Designing a minibinder against an Rrf2 family transcriptional regulator

The target is an Rrf2 family transcriptional regulator from Caldithrix abyssi.

Target sequence: MLFSLKKEYDHAIRICGFLAGHYDQPEPIPVRRLAAGLLVSRPFATKIVYQLRVGGIISSEQGKYGGVRLKRPPETITLYDVLEAMGMGRMISECVLEEDFCPLPAPCKIHGFFMEQEARLVKVFQSRKIADFAFTEEDFEEKYRQHHHD

Starting binder sequence: NRRRKLSEEAAEIFERLVDDFNNDEDDEEILQIILEFMEASDDDDDDYFDEIERLFFFIMFKMDNGIDDEDEIRSSLRRLIDILRDIIDSQ

A model of the two together, with the target as the first chain:
């Protein structure tokens, strides 16, 4: 696979999708529930939640075990907003981000091609809202029931 | 099969955490170092994590809502550090 999201970026999108599925509910979502629902460790989930908080995507709220919610409606949050909050650069290749990364003289045809594809990916991620990917535990539980009969 | 390497990394991060906390470094930086430690330690003991999670969210809630009782935030950070020390010592 030539292009794959870092594990942190992948799970940040999934966490936001889960929070979008619960956006209309009054209670904030504790991190241990995120970790269980997404089958990741609690430390990993806590790290992503912290980064999303710092990036302005989610807020901490008062609750029995603490919890988080999306800071604004999920239809106002793009996939690109989530990835930017997680510190993702616009990167297919490091040469797109760093002027002196590549020793080859500009204009480089490879650099130009990577810049064009970077721009296309950014537009795609900006075109989709977290609301489009909203889900809950019920989606996972039904999938398990369908695969494990008895 | 060098689990000792991961434990040594976590121990180094913990020393930095204690030093920065004692030097009154910014609370956000202290939280980030705590996250680094937890990821490096790869500890899945749920008993410790319930209290860590509660304290983490308590601190984040205080910071997000402008309820800046610095003494209470620092006390919660100290308790977090004590829990992490217990994790290290529980080897």
């Amino acid at each position: 696979m030539l292009f794959s999201l870092k594990k942190e970026y992948d799970h940040a999108i999934r966490i936001c999708g889960f929070l979008a599925g619960h956006y209309d509910q009054p209670e904030p979502i504790p991190v241990r529930r995120l970790a269980a629902g997404l089958l990741v460790s609690r430390p990993f989930a806590t790290k992503i939640v912290y980064q999303l908080r710092v990036g302005g995507i989610i807020s901490s709220e008062q609750g029995k075990y603490g919890g988080v919610r999306l800071k604004r409606p999920p239809e106002t949050i793009t996939l690109y907003d989530v990835l930017e909050a997680m510190g993702m650069g616009r990167m297919i290749s490091e040469c797109v981000l760093e002027e002196d990364f590549c020793p080859l003289p500009a204009p480089c045809k490879i650099h130009g091609f990577f810049m064009e594809q970077e721009a296309r990916l950014v537009k795609v991620f900006q075109s989709r809202k977290i609301a489009d990917f909203a889900f809950t535990e019920e989606d996972f539980e039904e999938k398990y029931r369908q695969h494990h009969h008895d | 099969n060098r689990r000792r390497k991961l434990s040594e990394e976590a121990a180094e991060i913990f020393e930095r955490l204690v030093d920065d906390f004692n030097n009154d470094e910014d609370d956000e930086e202290i939280l980030q170092i705590i996250l680094e430690f937890m990821e490096a330690s790869d500890d899945d003991d749920d008993d410790y994590f319930d209290e860590i999670e509660r304290l983490f969210f308590f601190i984040m809630f205080k910071m997000d809502n402008g309820i800046d009782d610095e003494d209470e935030i620092r006390s919660s950070l100290r308790r977090l550090i004590d829990i992490l020390r217990d994790i290290i010592d529980s080897q």

Every structure and binding effect described here is a computed prediction, with no measurement behind it.

Round 1. Is D50V/E53Q an upgrade on the starting binder?

Result: No, a predicted downgrade, so the starting design stays. In the binder's third helix, D50 and E53 both form salt bridges with target R42, and E53 also hydrogen-bonds to the backbone of target V31 and R32. V50 only grazes R42, while Q53 trades the old contacts for a hydrogen bond and packing with target T46. Removing negative charge around the arginine plausibly explains the loss, though the two mutations are not separated.

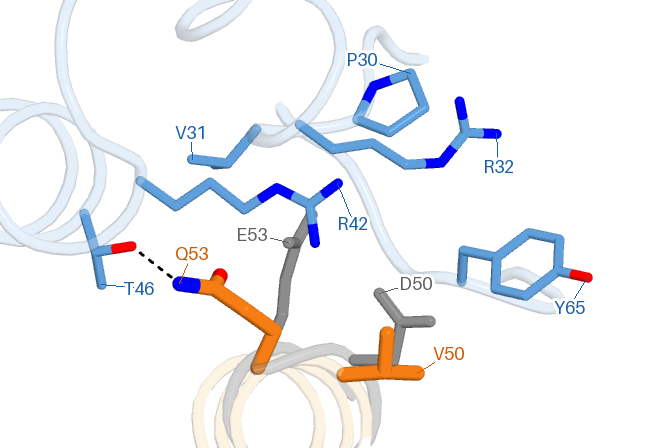
Binder D50V/E53Q near target V31, R32, R42 and T46, with old side chains in gray, new ones in orange and target residues in blue. The close-ups each come from a single predicted structure, whose polar contacts are dashed; the text counts only contacts that most of the models share.

Round 2. How would you rate F49Y as a modification to the starting binder?

Result: Neutral, by prediction, and it is not kept. Binder F49, in the third helix, rests against target R42 and P43. Tyrosine preserves that packing and adds hydrogen bonds to target T46 and the R42 backbone. Such bonds may only repay the cost of taking a hydroxyl out of water.

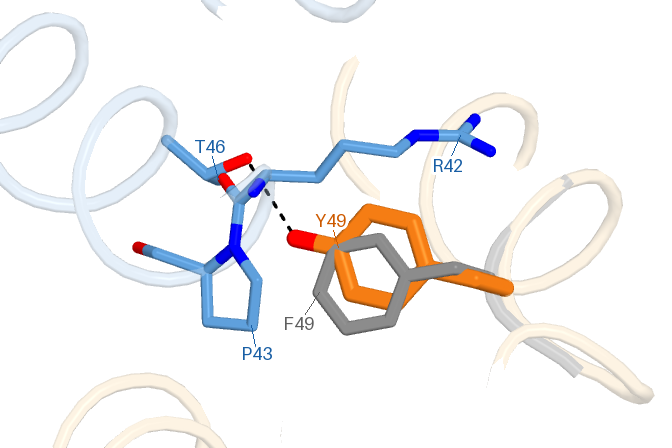
Binder F49Y beside target R42, P43 and T46.

Round 3. In which direction does L35I shift the starting binder's affinity for the target?

Result: Upward; predicted affinity rises, and this becomes the best design so far. In the binder's second helix, L35 lies against target T46, K47 and Y50, whereas I35 touches only K47 and Y50. Isoleucine branches closer to the backbone and may fit this surface better, but the contacts alone do not explain the gain.

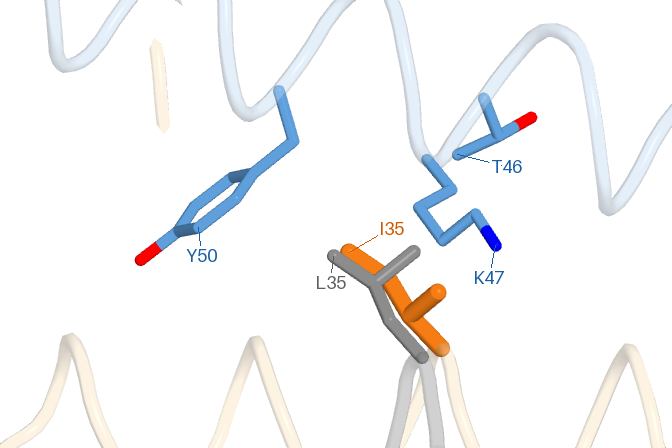
Binder L35I beside target T46, K47 and Y50.

Round 4. What would you expect L6I to do to the binding strength of the best design so far, if anything?

Result: Probably nothing, the model suggests, and L6 stays. Neither leucine nor isoleucine at this spot in the binder's first helix makes lasting contact with the target. Elsewhere, binder D64 loses a hydrogen bond to the backbone of target S60, at no apparent cost.

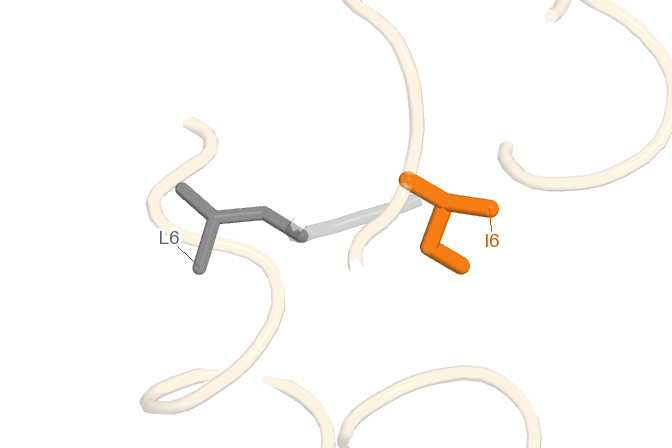
Binder L6I, with no target residue near enough to be drawn.

Round 5. Is Q32K/E39I an upgrade on the best design so far?

Result: Yes, a predicted upgrade, and both mutations are carried forward. Both lie in the binder's second helix. K32 leans on target Y50, as Q32 does. I39 gives up the salt bridge from E39 to target K47 but still packs against K47 and P43. A proline ring and the hydrocarbon stem of a lysine can suit a nonpolar partner, although the gain could come from either mutation.

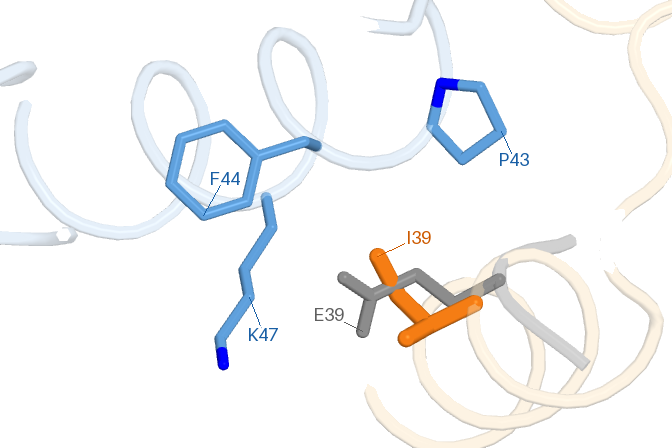
Binder E39I beside target P43, F44 and K47.

Round 6. How would you rate F49Y now, added to the best design so far?

Result: Most likely neutral in its predicted effect, so F49 remains. The binder's tyrosine again covers target R42 and P43 and hydrogen-bonds to T46 and the R42 backbone. The ring seems to supply what this site needs, with or without a hydroxyl.

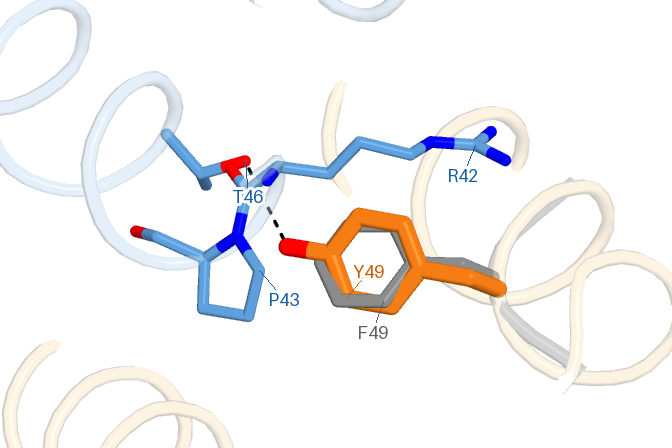
Binder F49Y next to target R42, P43 and T46.

Round 7. Which way does I39M move the affinity of the best design so far?

Result: Neither way; computed affinity is about unchanged, and I39 stays. The longer, more flexible methionine keeps the binder's contacts with target P43 and K47 and also reaches F44. This patch appears to accept either nonpolar shape without rewarding the extra reach.

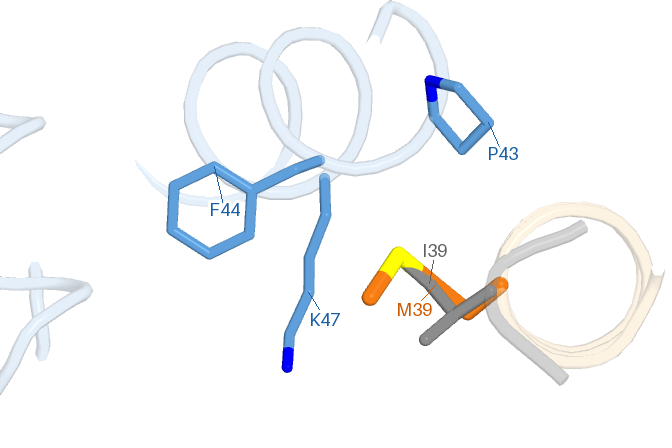
Binder I39M beside target P43, F44 and K47.

Round 8. What, if anything, would you expect E28N/I39V to do to the binding of the best design so far?

Result: Weaken it greatly, according to the prediction, so the pair is dropped. E28, in the binder's second helix, forms a salt bridge with target R53 and hydrogen bonds with Y50, including one involving backbone. The shorter, uncharged N28 retains only a side-chain hydrogen bond to Y50. Binder V39 still touches target P43 but no longer K47. Lost charge and lost reach may both contribute.

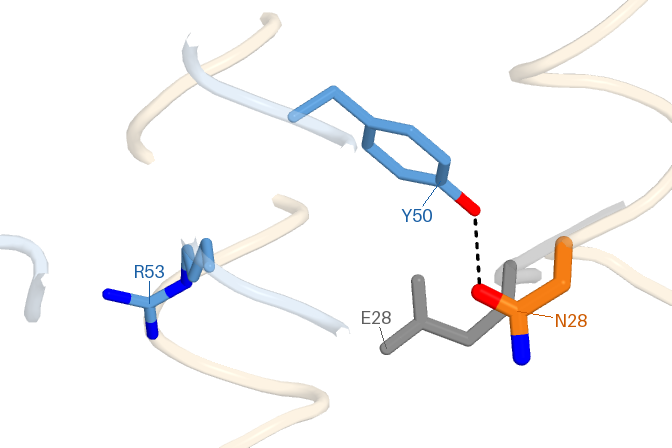
Binder E28N beside target Y50 and R53.

Round 9. Is S41V/F49Y an upgrade on the best design so far?

Result: No, more of a sidegrade in the model, and neither mutation is kept. Position 41, in the binder's second helix, has no stable target contact as serine or valine. Binder Y49 packs against target R42 and P43 just as phenylalanine does, this time without the added hydrogen bonds.

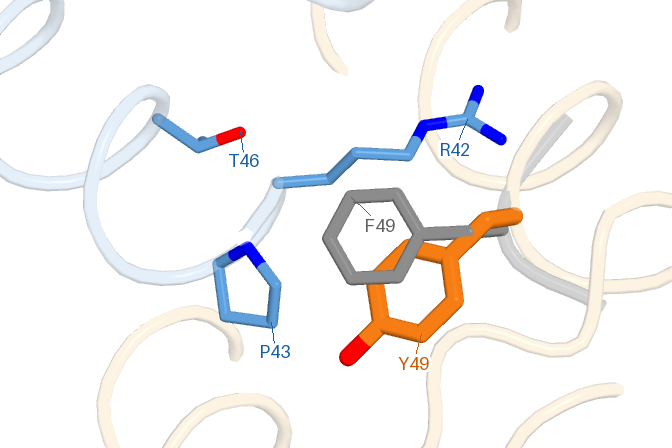
Binder F49Y with target R42, P43 and T46.

Round 10. How would you rate D44N as a modification to the best design so far?

Result: Neutral, the prediction says, and D44 stays. From the loop between the binder's second and third helices, D44 merely brushes target S41 and P43, and N44 brushes only P43. Charge probably matters little at such a marginal contact.

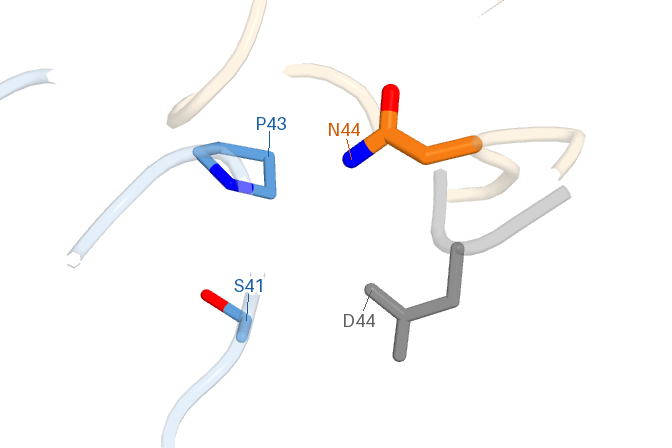
Binder D44N near target S41 and P43.

Round 11. In which direction does E53Q/F61I shift the affinity of the best design so far?

Result: In neither; predicted affinity holds about level, and the pair is set aside. Binder Q53 loses the salt bridge to target R42 and the backbone hydrogen bonds to V31 and R32, but still touches V31 and bonds to T46. Farther along the third helix, I61 keeps the packing of F61 on target E61 and Q62 and adds S60. Compared with round 1, this hints that binder D50 is harder to spare than E53, though F61I could be masking a loss.

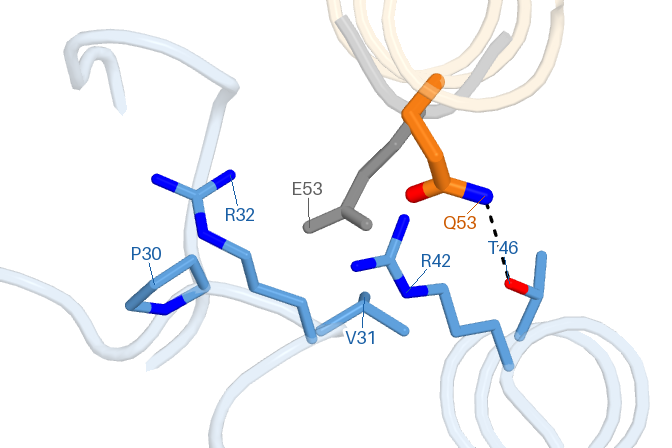
Binder E53Q near target V31, R32, R42 and T46.

Round 12. What would you expect E28M/F56R to do to the binding strength of the best design so far?

Result: Weaken it severely, by prediction, and both mutations are discarded. The variant cannot be placed reliably on the target, so its contacts are unknown. Methionine cannot replace the salt bridge from binder E28 to target R53. Arginine puts a positive charge where F56, in the binder's third helix, packs against target T46 and Y50, on a face already rich in basic residues. Either could be disruptive.

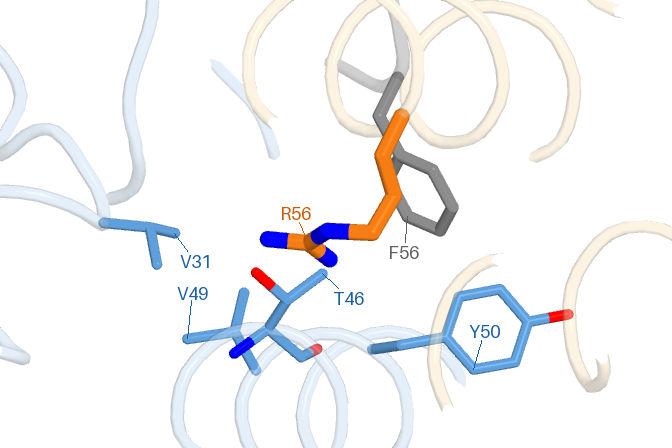
Binder F56R, with the variant laid onto the earlier design's pose, near target V31, T46, V49 and Y50.

Round 13. Is D43F/F57Y an upgrade on the best design so far?

Result: Yes, an upgrade in predicted binding, and both mutations are carried forward. In the binder's loop, D43 just skims target P43, and F43 makes no persistent contact. In the third helix, F57 packs against target V31, V49 and V68. Y57 keeps V31, exchanges the other valines for G66 and G67, and gains a hydrogen bond to the V31 backbone, while a backbone bond with target S60 persists. Binder F58 also comes to rest on target Q62. A hydroxyl anchoring the ring is an attractive explanation, but D43F may contribute too.

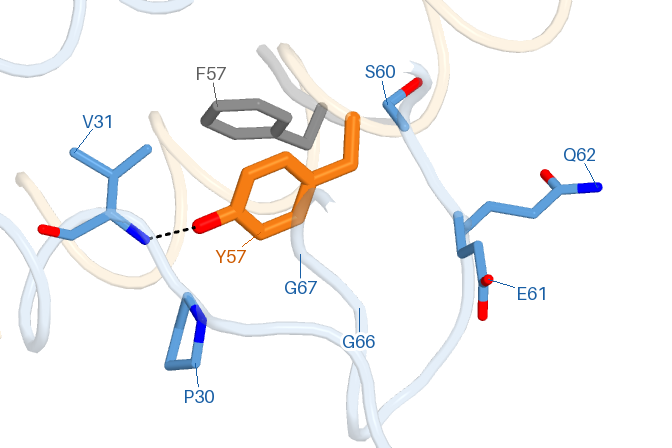
Binder F57Y among target V31, S60, G66 and G67.

Round 14. How would you rate F49A as a modification to the best design so far?

Result: Harmful, by prediction, so F49 is retained. Alanine loses the ring's packing on target P43 and hardly reaches R42. Binder D46 also loses its salt bridge to R42, and a new one between binder E53 and target R32 does not make up the difference. Since tyrosine is tolerated here, the likely need is a large ring covering R42 and P43.

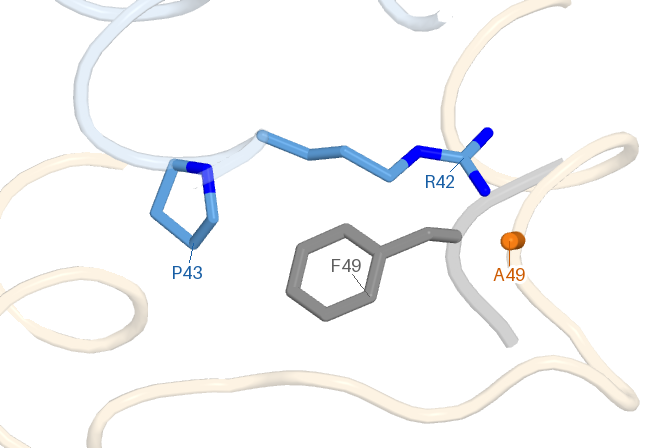
Binder F49A beside target R42 and P43.

Round 15. Which way does D44G/Y57F move the affinity of the best design so far?

Result: Downward; computed affinity drops, and the pair is not adopted. Binder position 44 makes no sustained target contact before or after. F57 returns to target V49 and V68 and lacks the hydrogen bonds of Y57 to V31 and S60, while binder F58 leaves target Q62. This supports a role for the tyrosine, although glycine could also hurt by loosening the loop.

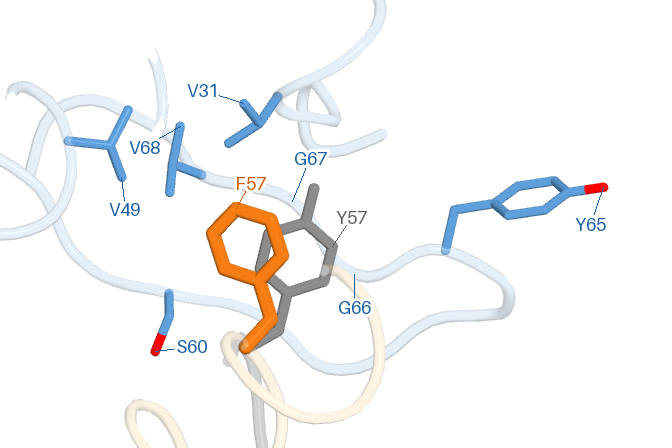
Binder Y57F among target V31, V49, S60, G66, G67 and V68.

Round 16. What would you expect M63I to do to the binding of the best design so far, if anything?

Result: Probably nothing, as modelled, and M63 stays. At this position in the binder's third helix, methionine and isoleucine both make only glancing contact with target R53, which presumably leaves little to gain or lose.

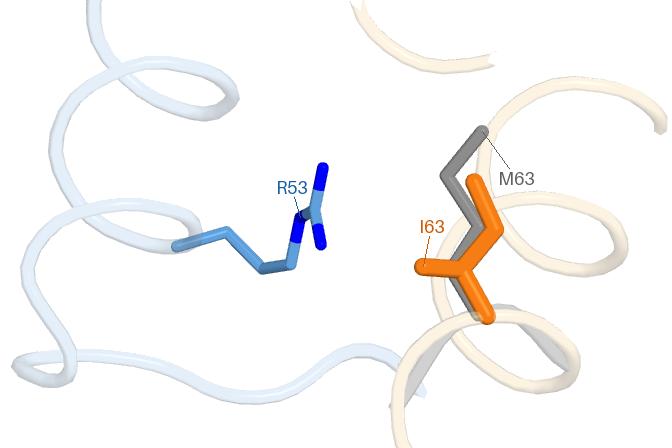
Binder M63I near target R53.

Round 17. Is D46Q/D64E an upgrade on the best design so far?

Result: No, a predicted downgrade, and both aspartates remain. They sit toward opposite ends of the binder's third helix. Q46 replaces a salt bridge to target R42 with a hydrogen bond. E64 still lies against target R53 but loses the salt bridge, perhaps because the longer side chain misplaces its charge. Either lost pairing could account for the decline.

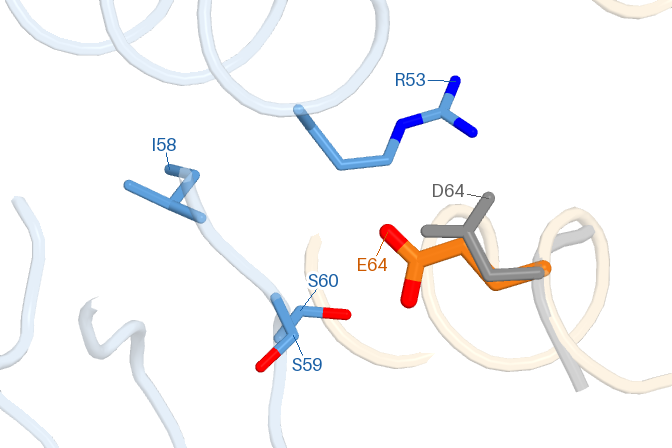
Binder D64E near target R53, I58, S59 and S60.

The best design overall is the one from round 13, carrying Q32K/L35I/E39I/D43F/F57Y. It is predicted to bind far better than the starting design, with a confidently modelled interface.

Final binder sequence: NRRRKLSEEAAEIFERLVDDFNNDEDDEEILKIIIEFMIASDFDDDDYFDEIERLFYFIMFKMDNGIDDEDEIRSSLRRLIDILRDIIDSQ

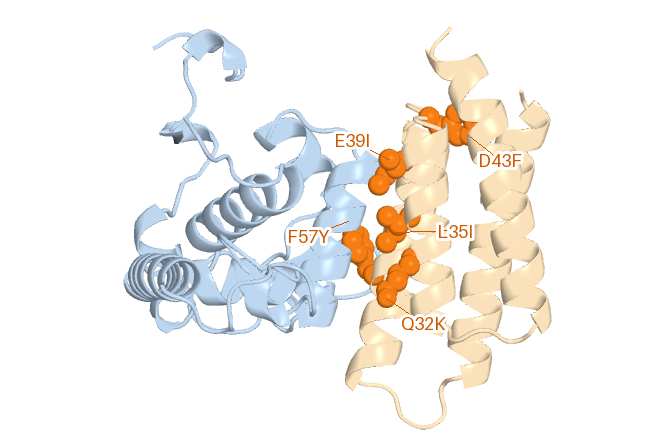
The final complex, with the target in pale blue, the binder in pale orange and the side chains that differ from the start as orange spheres.

For this target, the predictions favor acidic residues facing its arginines: binder D46, D50 and E53 around target R42, and binder E28 and D64 at target R53. Of these, E53 looks the most replaceable. The evidence comes from paired mutations, so each acid's share is uncertain.

Between these charges, the predictions favor nonpolar packing: an aromatic ring at binder 49 over target R42 and P43, isoleucine at 35 against target K47 and Y50, and isoleucine or methionine at 39 against target P43 and K47. Binder L31, K32, M38, F56 and M60 fill out this surface. At binder 57, tyrosine appears preferable, with its ring against target G66 and G67 and a hydrogen bond to the V31 backbone.

The changes to avoid, as modelled, are shrinking binder 49 to alanine and the combinations that break salt bridges from E28, D46, D50 or D64. Valine at 39 and arginine at 56 are also suspect, though neither is tested alone. The substitutions tried at peripheral binder positions 6, 41 and 63, like D44N, bring no predicted gain.